User: The target is a fascin domain-containing protein from Nostocales, possibly a single domain of it.

Target sequence: MVFALGVFFTVGVNNAKAISLQGDNGQYLSRIRRGGIDAIEVAKPNLDPPFTSFDLVKLPDGKVALKADNGQYLSRIRRGGIDSIEAAKPQLDPPFTSFNLVKLPNWKVAFKADNGLYLSRIRRGAIDPVEAAKTDIDVFSQFTLDF

Starting minibinder: MAEVKRALEAMNTRALIASYRATHKALNEFAASVRRNPGAGREQKRRDRETLDTRDQVFVIFVDEMVENAGQ

In silico complex, binder last:
């Protein structure tokens, strides 16, 4: 018999479906805090919990939401003409926190945001933010979903 | 495929996750073995394609079941 506090807490949390997502370059999506913004970037060469862990949440219309380690939902946030994905919403805020999860060949997935565009790795300088940016699924908008 | 769906529906969350991980690992190992043999004959390539296609069908069922499980 073991009294691991994490064991008791995780029994309630074990009903949540924590996932990781790996981009086309082999790196994992991670919450990265930059200047007060919790961006989602394709940034970690290895899993780095909790920052690379997201709770998969089923929504009533068959879409999904993703909740980051900071308890915030991933949301499309428009900044200066760019549709960034940020861990920014303490509660679901449809349609911006709603994504269509698309199953693809080779055990890949894509996510379609509320603006009709697919989430994609986008290279900007030295970082790879995730943005709702692609009209069609390409290699940069395909992710490996792991549990 | 109906049999796979019934089997996954009967699993608790831990069993479902373990099954997903094992199947995904097996797919990755199989796909790597296919890449290591680019000179495979026509019949072997056909069988390999059929295996990959079947695993993609199983993937859809896994993801659907995990999404349903997340709604609980």
């Amino acid at each position: 018999m073991v009294f691991a506090l994490g064991v008791f807490f995780t029994v309630g949390v074990n009903n949540a479906k924590a996932i990781s997502l790996q981009g086309d370059n082999g790196q994992y999506l991670s919450r990265i805090r930059r200047g007060g913004i919790d961006a989602i970037e394709v940034a970690k060469p290895n899993l780095d919990p909790p920052f690379t862990s997201f709770d998969l949440v089923k929504l009533p219309d068959g879409k999904v939401a993703l909740k980051a380690d900071n308890g915030q939902y991933l949301s499309r946030i428009r900044r200066g003409g760019i549709d960034s994905i940020e861990a920014a919403k303490p509660q679901l805020d449809p349609p911006f926190t709603s994504f269509n999860l698309v199953k693809l060949p080779n055990w890949k997935v894509a996510f379609k945001a509320d603006n009709g565009l697919y989430l994609s790795r986008i290279r900007r300088g030295a970082i790879d933010p995730v943005e709702a940016a692609k009209t069609d699924i390409d290699v940069f908008s395909q992710f490996t979903l792991d549990f | 495929m109906a049999e796979v769906k019934r089997a996954l529906e009967a699993m608790n969350t831990r069993a479902l996750i373990a099954s997903y991980r094992a199947t995904h690992k097996a797919l990755n190992e199989f796909a790597a073995s296919v890449r290591r043999n680019p000179g495979a004959g026509r019949e072997q390539k056909r069988r390999d394609r059929e295996t990959l296609d079947t695993r993609d069908q199983v993937f859809v069922i896994f993801v659907d079941e995990m999404v349903e499980n997340a709604g609980q």

Reply: Every gain, loss or lack of effect described here, like every structure, is computed rather than measured.

User: What does the binder mutation T13F do?

Reply: It is predicted to be very harmful. T13, on the binder's helix 2, has no lasting contact with the target, and with phenylalanine there the binder cannot be placed reliably. No lost contact explains this, though a bulky ring may be hard to accommodate. The starting design remains the current lead.

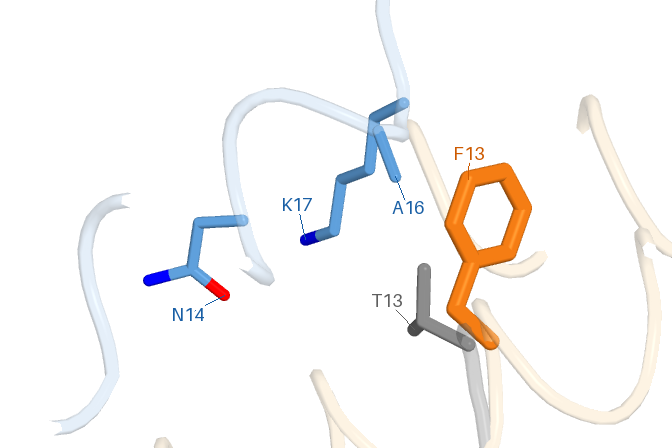
Binder mutation T13F, with the old side chain in gray, the new one in orange, and target residues N14, A16 and K17 in blue. The close-ups each come from a single predicted structure, whose polar contacts are dashed; only those that persist from model to model count as bonds in the text.

User: What about L27I, on the same helix?

Reply: This step is predicted to be harmless, but brings no gain. Leucine and isoleucine both rest against the target's W107, which suggests that this contact tolerates either branching pattern. The current lead keeps L27.

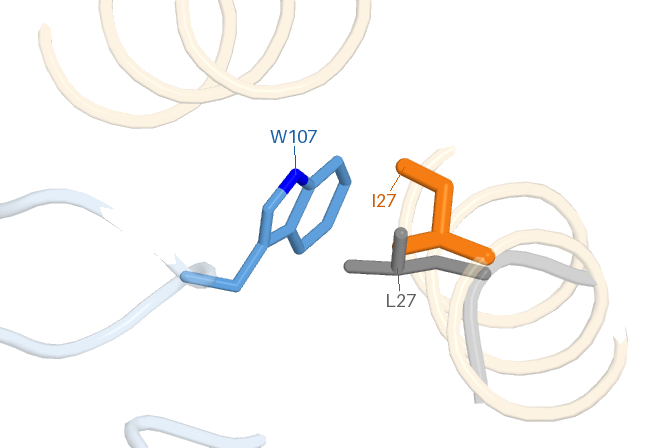
L27I beside the target's W107.

User: How does F59Y+A70G on helix 3 fare?

Reply: The result is a large predicted loss, and the pair is dropped. The binder's F59 nestles among target residues K103, W107, K108 and V109, while A70 only grazes the target's K17, L56, V57 and K58. The variant has no dependable binding geometry. The added hydroxyl may fit poorly, or glycine may loosen the helix, but the two effects cannot be separated.

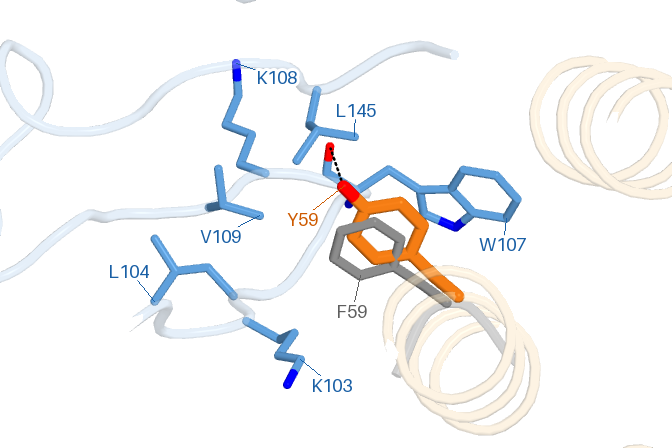
F59Y with target residues K103, W107, K108 and V109.

User: And R21V+D56L?

Reply: That variant is predicted to bind much worse. The binder's R21 hydrogen-bonds to the target backbone at F147, and its D56 does so at N106 while lying against the target's P105. Valine and leucine side chains cannot form such bonds, and the binder's placement becomes uncertain. Either mutation could be responsible, and neither is kept.

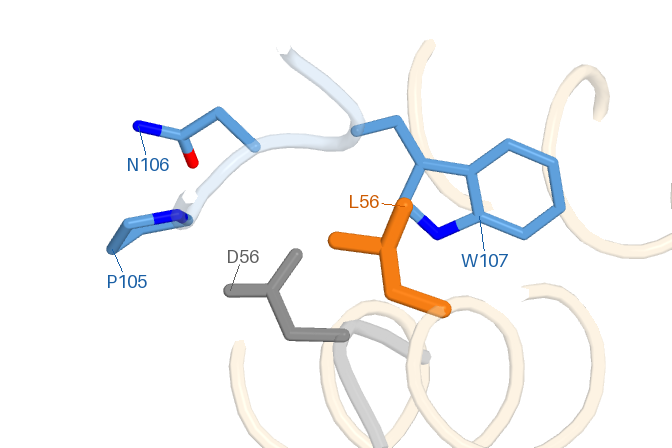
D56L, overlaid on the earlier design's pose, with target residues P105, N106 and W107.

User: What happens with I17M+F59M?

Reply: Together they are predicted to be strongly harmful, so the current lead stands. The binder's I17 normally meets the target's F147, and F59 fills the site beside the target's W107. With methionines, no clear arrangement emerges. Methionine is still hydrophobic, so its different shape or greater flexibility may be the trouble at one or both positions.

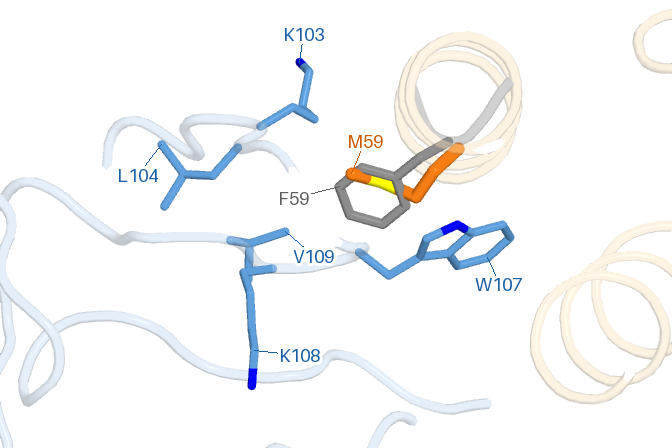
F59M among target residues K103, W107, K108 and V109.

User: What is the effect of L27Y?

Reply: A large gain is predicted. Where leucine touches only the target's W107, tyrosine keeps that contact, extends to the target's N106 and hydrogen-bonds to it. Since isoleucine makes no difference here, the benefit plausibly comes from the longer aromatic side chain and its polar tip. This variant becomes the current lead.

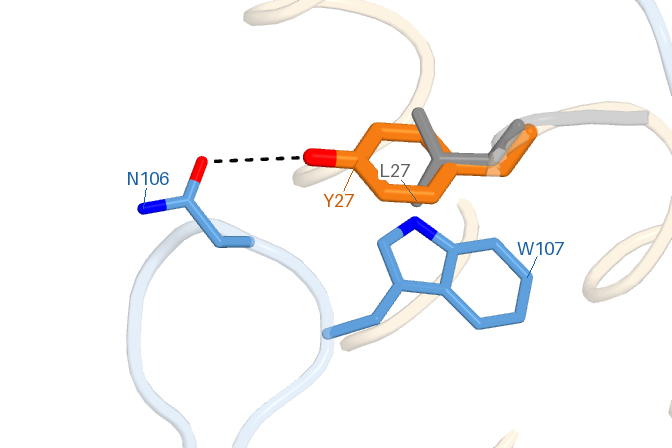
L27Y with target residues N106 and W107, the old binder overlaid on the new pose.

User: What does D56L do by itself?

Reply: It is predicted to be very harmful and is discarded. Aspartate lies against the target's P105 and bonds to the backbone of N106, whereas leucine leaves the binder without a reliable position. So D56L can do the damage without R21V, perhaps because a bulky nonpolar group sits badly against this polar stretch of backbone.

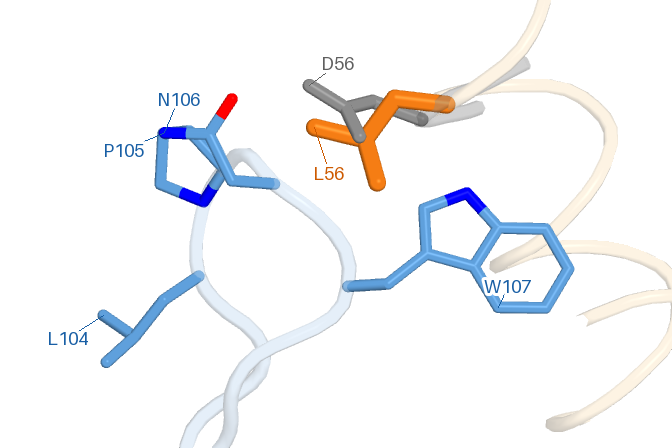
D56L, superimposed on the earlier design's pose, with target residues L104, P105, N106 and W107.

User: How about F59I+F62A?

Reply: Binding is predicted to be far worse, and the current lead is unchanged. Both binder phenylalanines contact the target's W107, and F59 also reaches its K103, K108 and V109. Without the rings, the complex is poorly defined. Reduced cover for the tryptophan is a plausible cause, though each mutation's share is unknown.

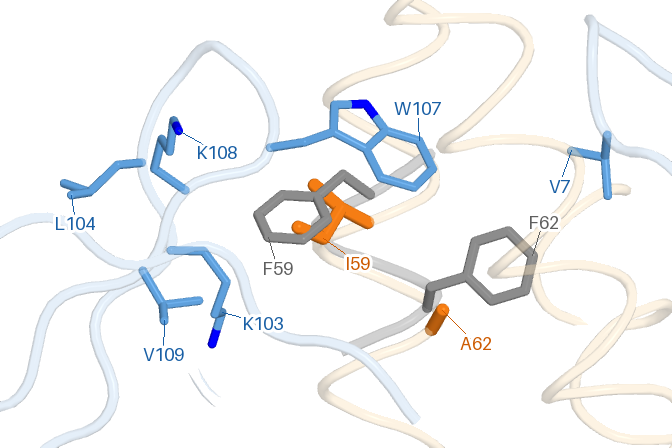
F59I+F62A with target residues including K103, W107, K108 and V109.

User: And D56K?

Reply: This step gives a large predicted loss and is not kept. Lysine still touches the target's P105, but the hydrogen bond to the N106 backbone disappears and the binder shifts. A long, positive side chain seems to suit this spot no better than leucine does.

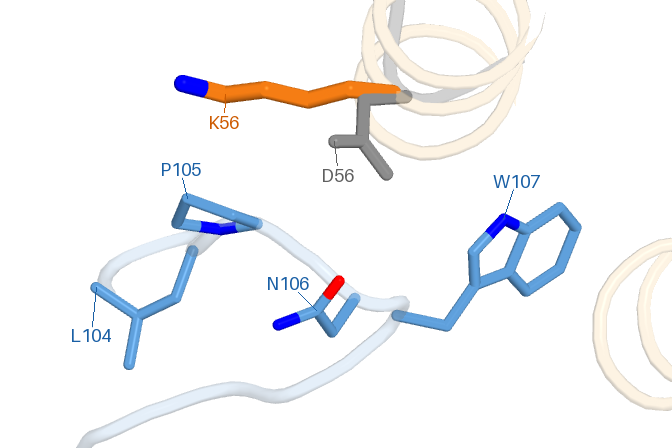
D56K beside target residues L104, P105, N106 and W107.

User: What comes of R14E?

Reply: It is predicted to be harmless, with no real change either way. Neither arginine nor glutamate at binder position 14 holds a contact with the target, which probably explains why reversing the charge matters so little. The current lead retains R14.

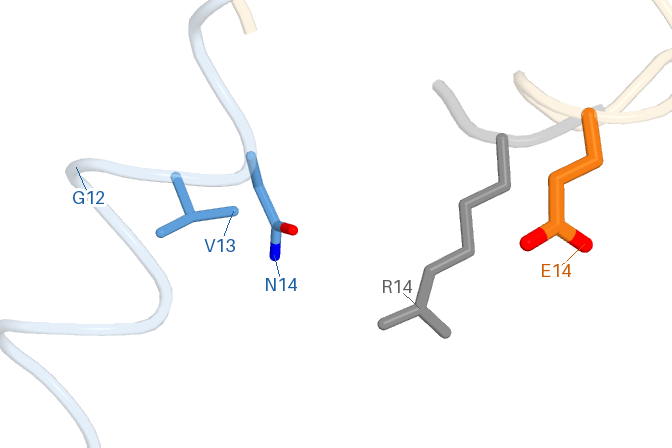
R14E with target residues G12, V13 and N14.

User: How does R55F+M66L compare?

Reply: The pair is predicted to be helpful and joins the current lead. Binder position 55 keeps its backbone hydrogen bond to the target's W107, and the new ring now leans on that tryptophan too. L66 takes over methionine's contact with the target's F147. The binder also shifts: its V63 trades the target's L101 for L145, and its Y27 loses the hydrogen bond to N106. Extra packing around W107 may outweigh that loss, but neither mutation can be credited alone.

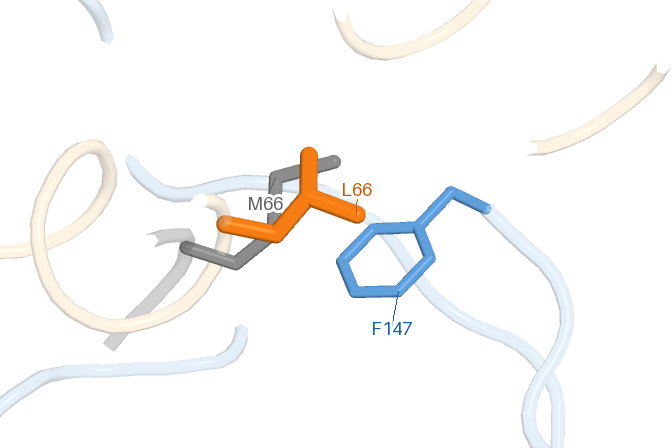
M66L beside the target's F147.

User: What about T13D+N69R?

Reply: This variant is predicted to bind better, and both mutations are carried forward. Neither original residue engages the target steadily. Now D13 forms a salt bridge with the target's K17, and R69 brushes the target's N15 and K17. The end of the binder engages as well: its V67 meets the target's L56, its A70 makes a backbone-to-backbone hydrogen bond with the target's K58, and its Q72 backbone bonds to the target's N15. A nearby lysine could explain why position 13 accepts aspartate but not phenylalanine, although the gain belongs to the pair.

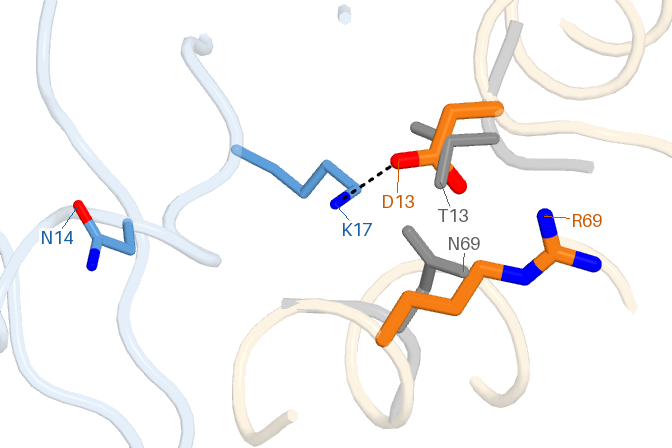
T13D+N69R with target residues N14 and K17.

User: What does H24Y+F59G do?

Reply: It brings a predicted loss and is set aside. At binder position 24, tyrosine preserves the contact with the target's W107 and adds T144, but gives up histidine's hydrogen bond to D146. G59 only skims W107, vacating the site that phenylalanine fills, and the binder's F55 stops packing against W107 too. Thinner packing and the missing bond could both contribute.

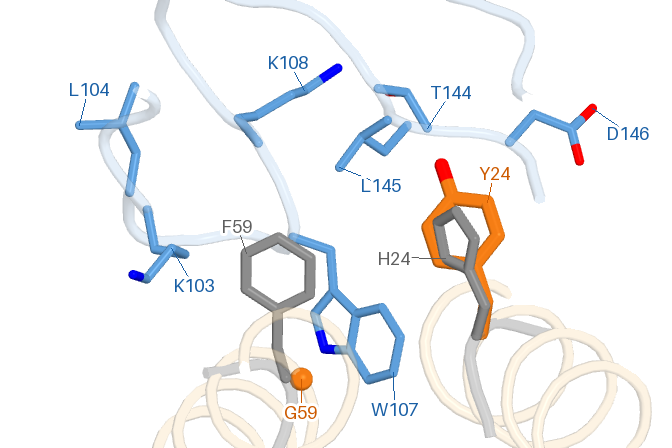
H24Y+F59G with target residues including K103, W107, T144 and D146.

User: And D56V+E68Y?

Reply: This step is predicted to be harmful, so the current lead stays. V56 touches the target's P105 but lacks aspartate's bonds to the backbone of N106 and W107. Y68 replaces a salt bridge to the target's K58 with a glancing contact. Elsewhere, binder residues H24, V63 and V67 lose their contacts with the target's D146, L145 and L56, respectively. The binder's R21 gains a salt bridge to D146 and its F62 meets W107, apparently without making up the difference.

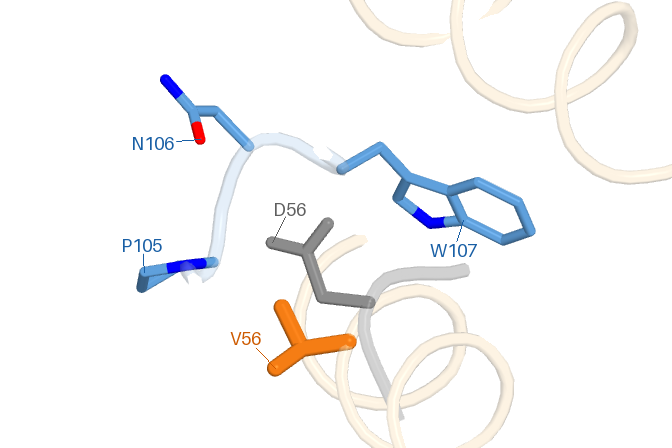
D56V beside target residues P105, N106 and W107.

User: What is the outcome of G71Y?

Reply: The predicted effect is neutral. Glycine lightly contacts the target's N15 and K58, while tyrosine hydrogen-bonds to N15. A bond at the edge of the interface may be worth little because water competes for it. G71 is retained.

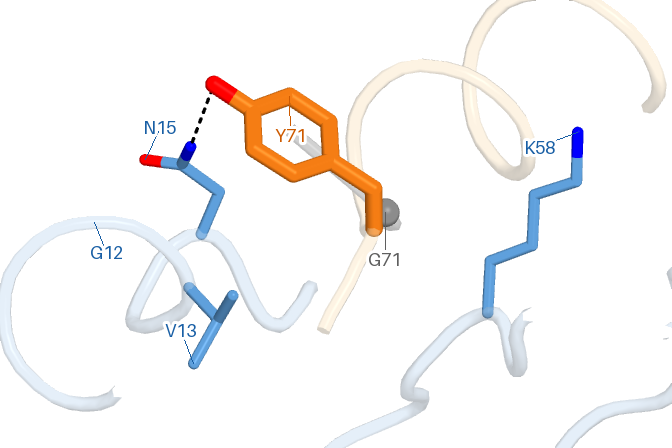
G71Y with target residues G12, V13, N15 and K58.

User: How does F59H fare?

Reply: It is predicted to be harmless, though not helpful, and F59 stays. Histidine holds on to the target's W107 and K108 but not K103 or V109. The binder's L66 picks up the target's K17, while its F55 loses its packing against W107. A flat ring of similar size may be enough here. The tyrosine, methionine, isoleucine and glycine variants all carry a second mutation, so that reading is tentative.

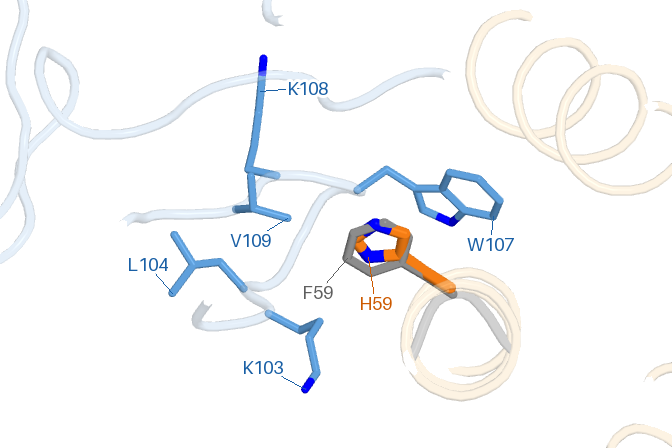
F59H among target residues K103, W107, K108 and V109.

User: What about D56G?

Reply: Predicted binding is about the same, and the mutation is not adopted. Glycine makes only faint contact with the target's P105 and W107, and aspartate's bonds to the target backbone vanish. The binder's F62 gains packing against W107 as F55 loses it, and its H24 no longer bonds to the target's D146. Aspartate's bonds therefore look dispensable in this design. The losses with leucine, lysine and possibly valine may instead reflect side chains that fit poorly against the target's turn.

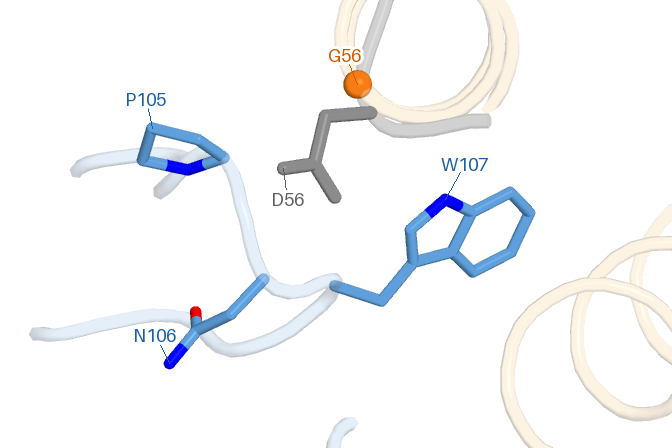
D56G beside target residues P105, N106 and W107.

User: Which design is best overall?

Reply: The one carrying T13D+L27Y+R55F+M66L+N69R. It is predicted to bind far better than the start, and its interface is modelled with confidence.

Its sequence: MAEVKRALEAMNDRALIASYRATHKAYNEFAASVRRNPGAGREQKRRDRETLDTFDQVFVIFVDELVERAGQ

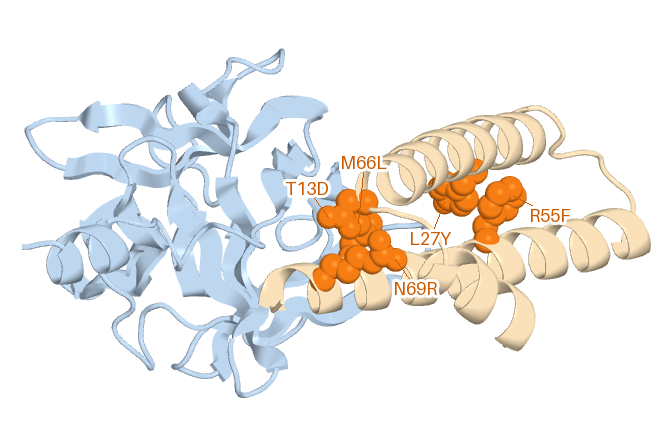
The whole final complex, with the target in pale blue, the binder in pale orange, and side chains that differ from the start as orange spheres.

User: What does this target want from a binder?

Reply: The predictions favor surrounding the target's W107 with mostly aromatic side chains, here the binder's Y20, T23, H24, Y27, F55 and F59. Tyrosine at 27 is the clearest single gain, and position 59 accepts phenylalanine or histidine. Hydrophobic contacts extend the interface: the binder's I17, Y20 and L66 cover the target's F147, its V60 and V63 meet the target's K103, and its V67 and A70 meet the target's L56.

Around this core, the favored design pairs acids with lysines, setting the binder's D13, D64 and E68 against the target's K17, K103 and K58. Binder position 56 does best with aspartate or glycine.

The predictions argue against phenylalanine at binder position 13 and leucine or lysine at 56. Less certainly, because the evidence comes from paired mutations, they also disfavor removing the ring at 59, adding a hydroxyl to it, or giving up the acid at 68.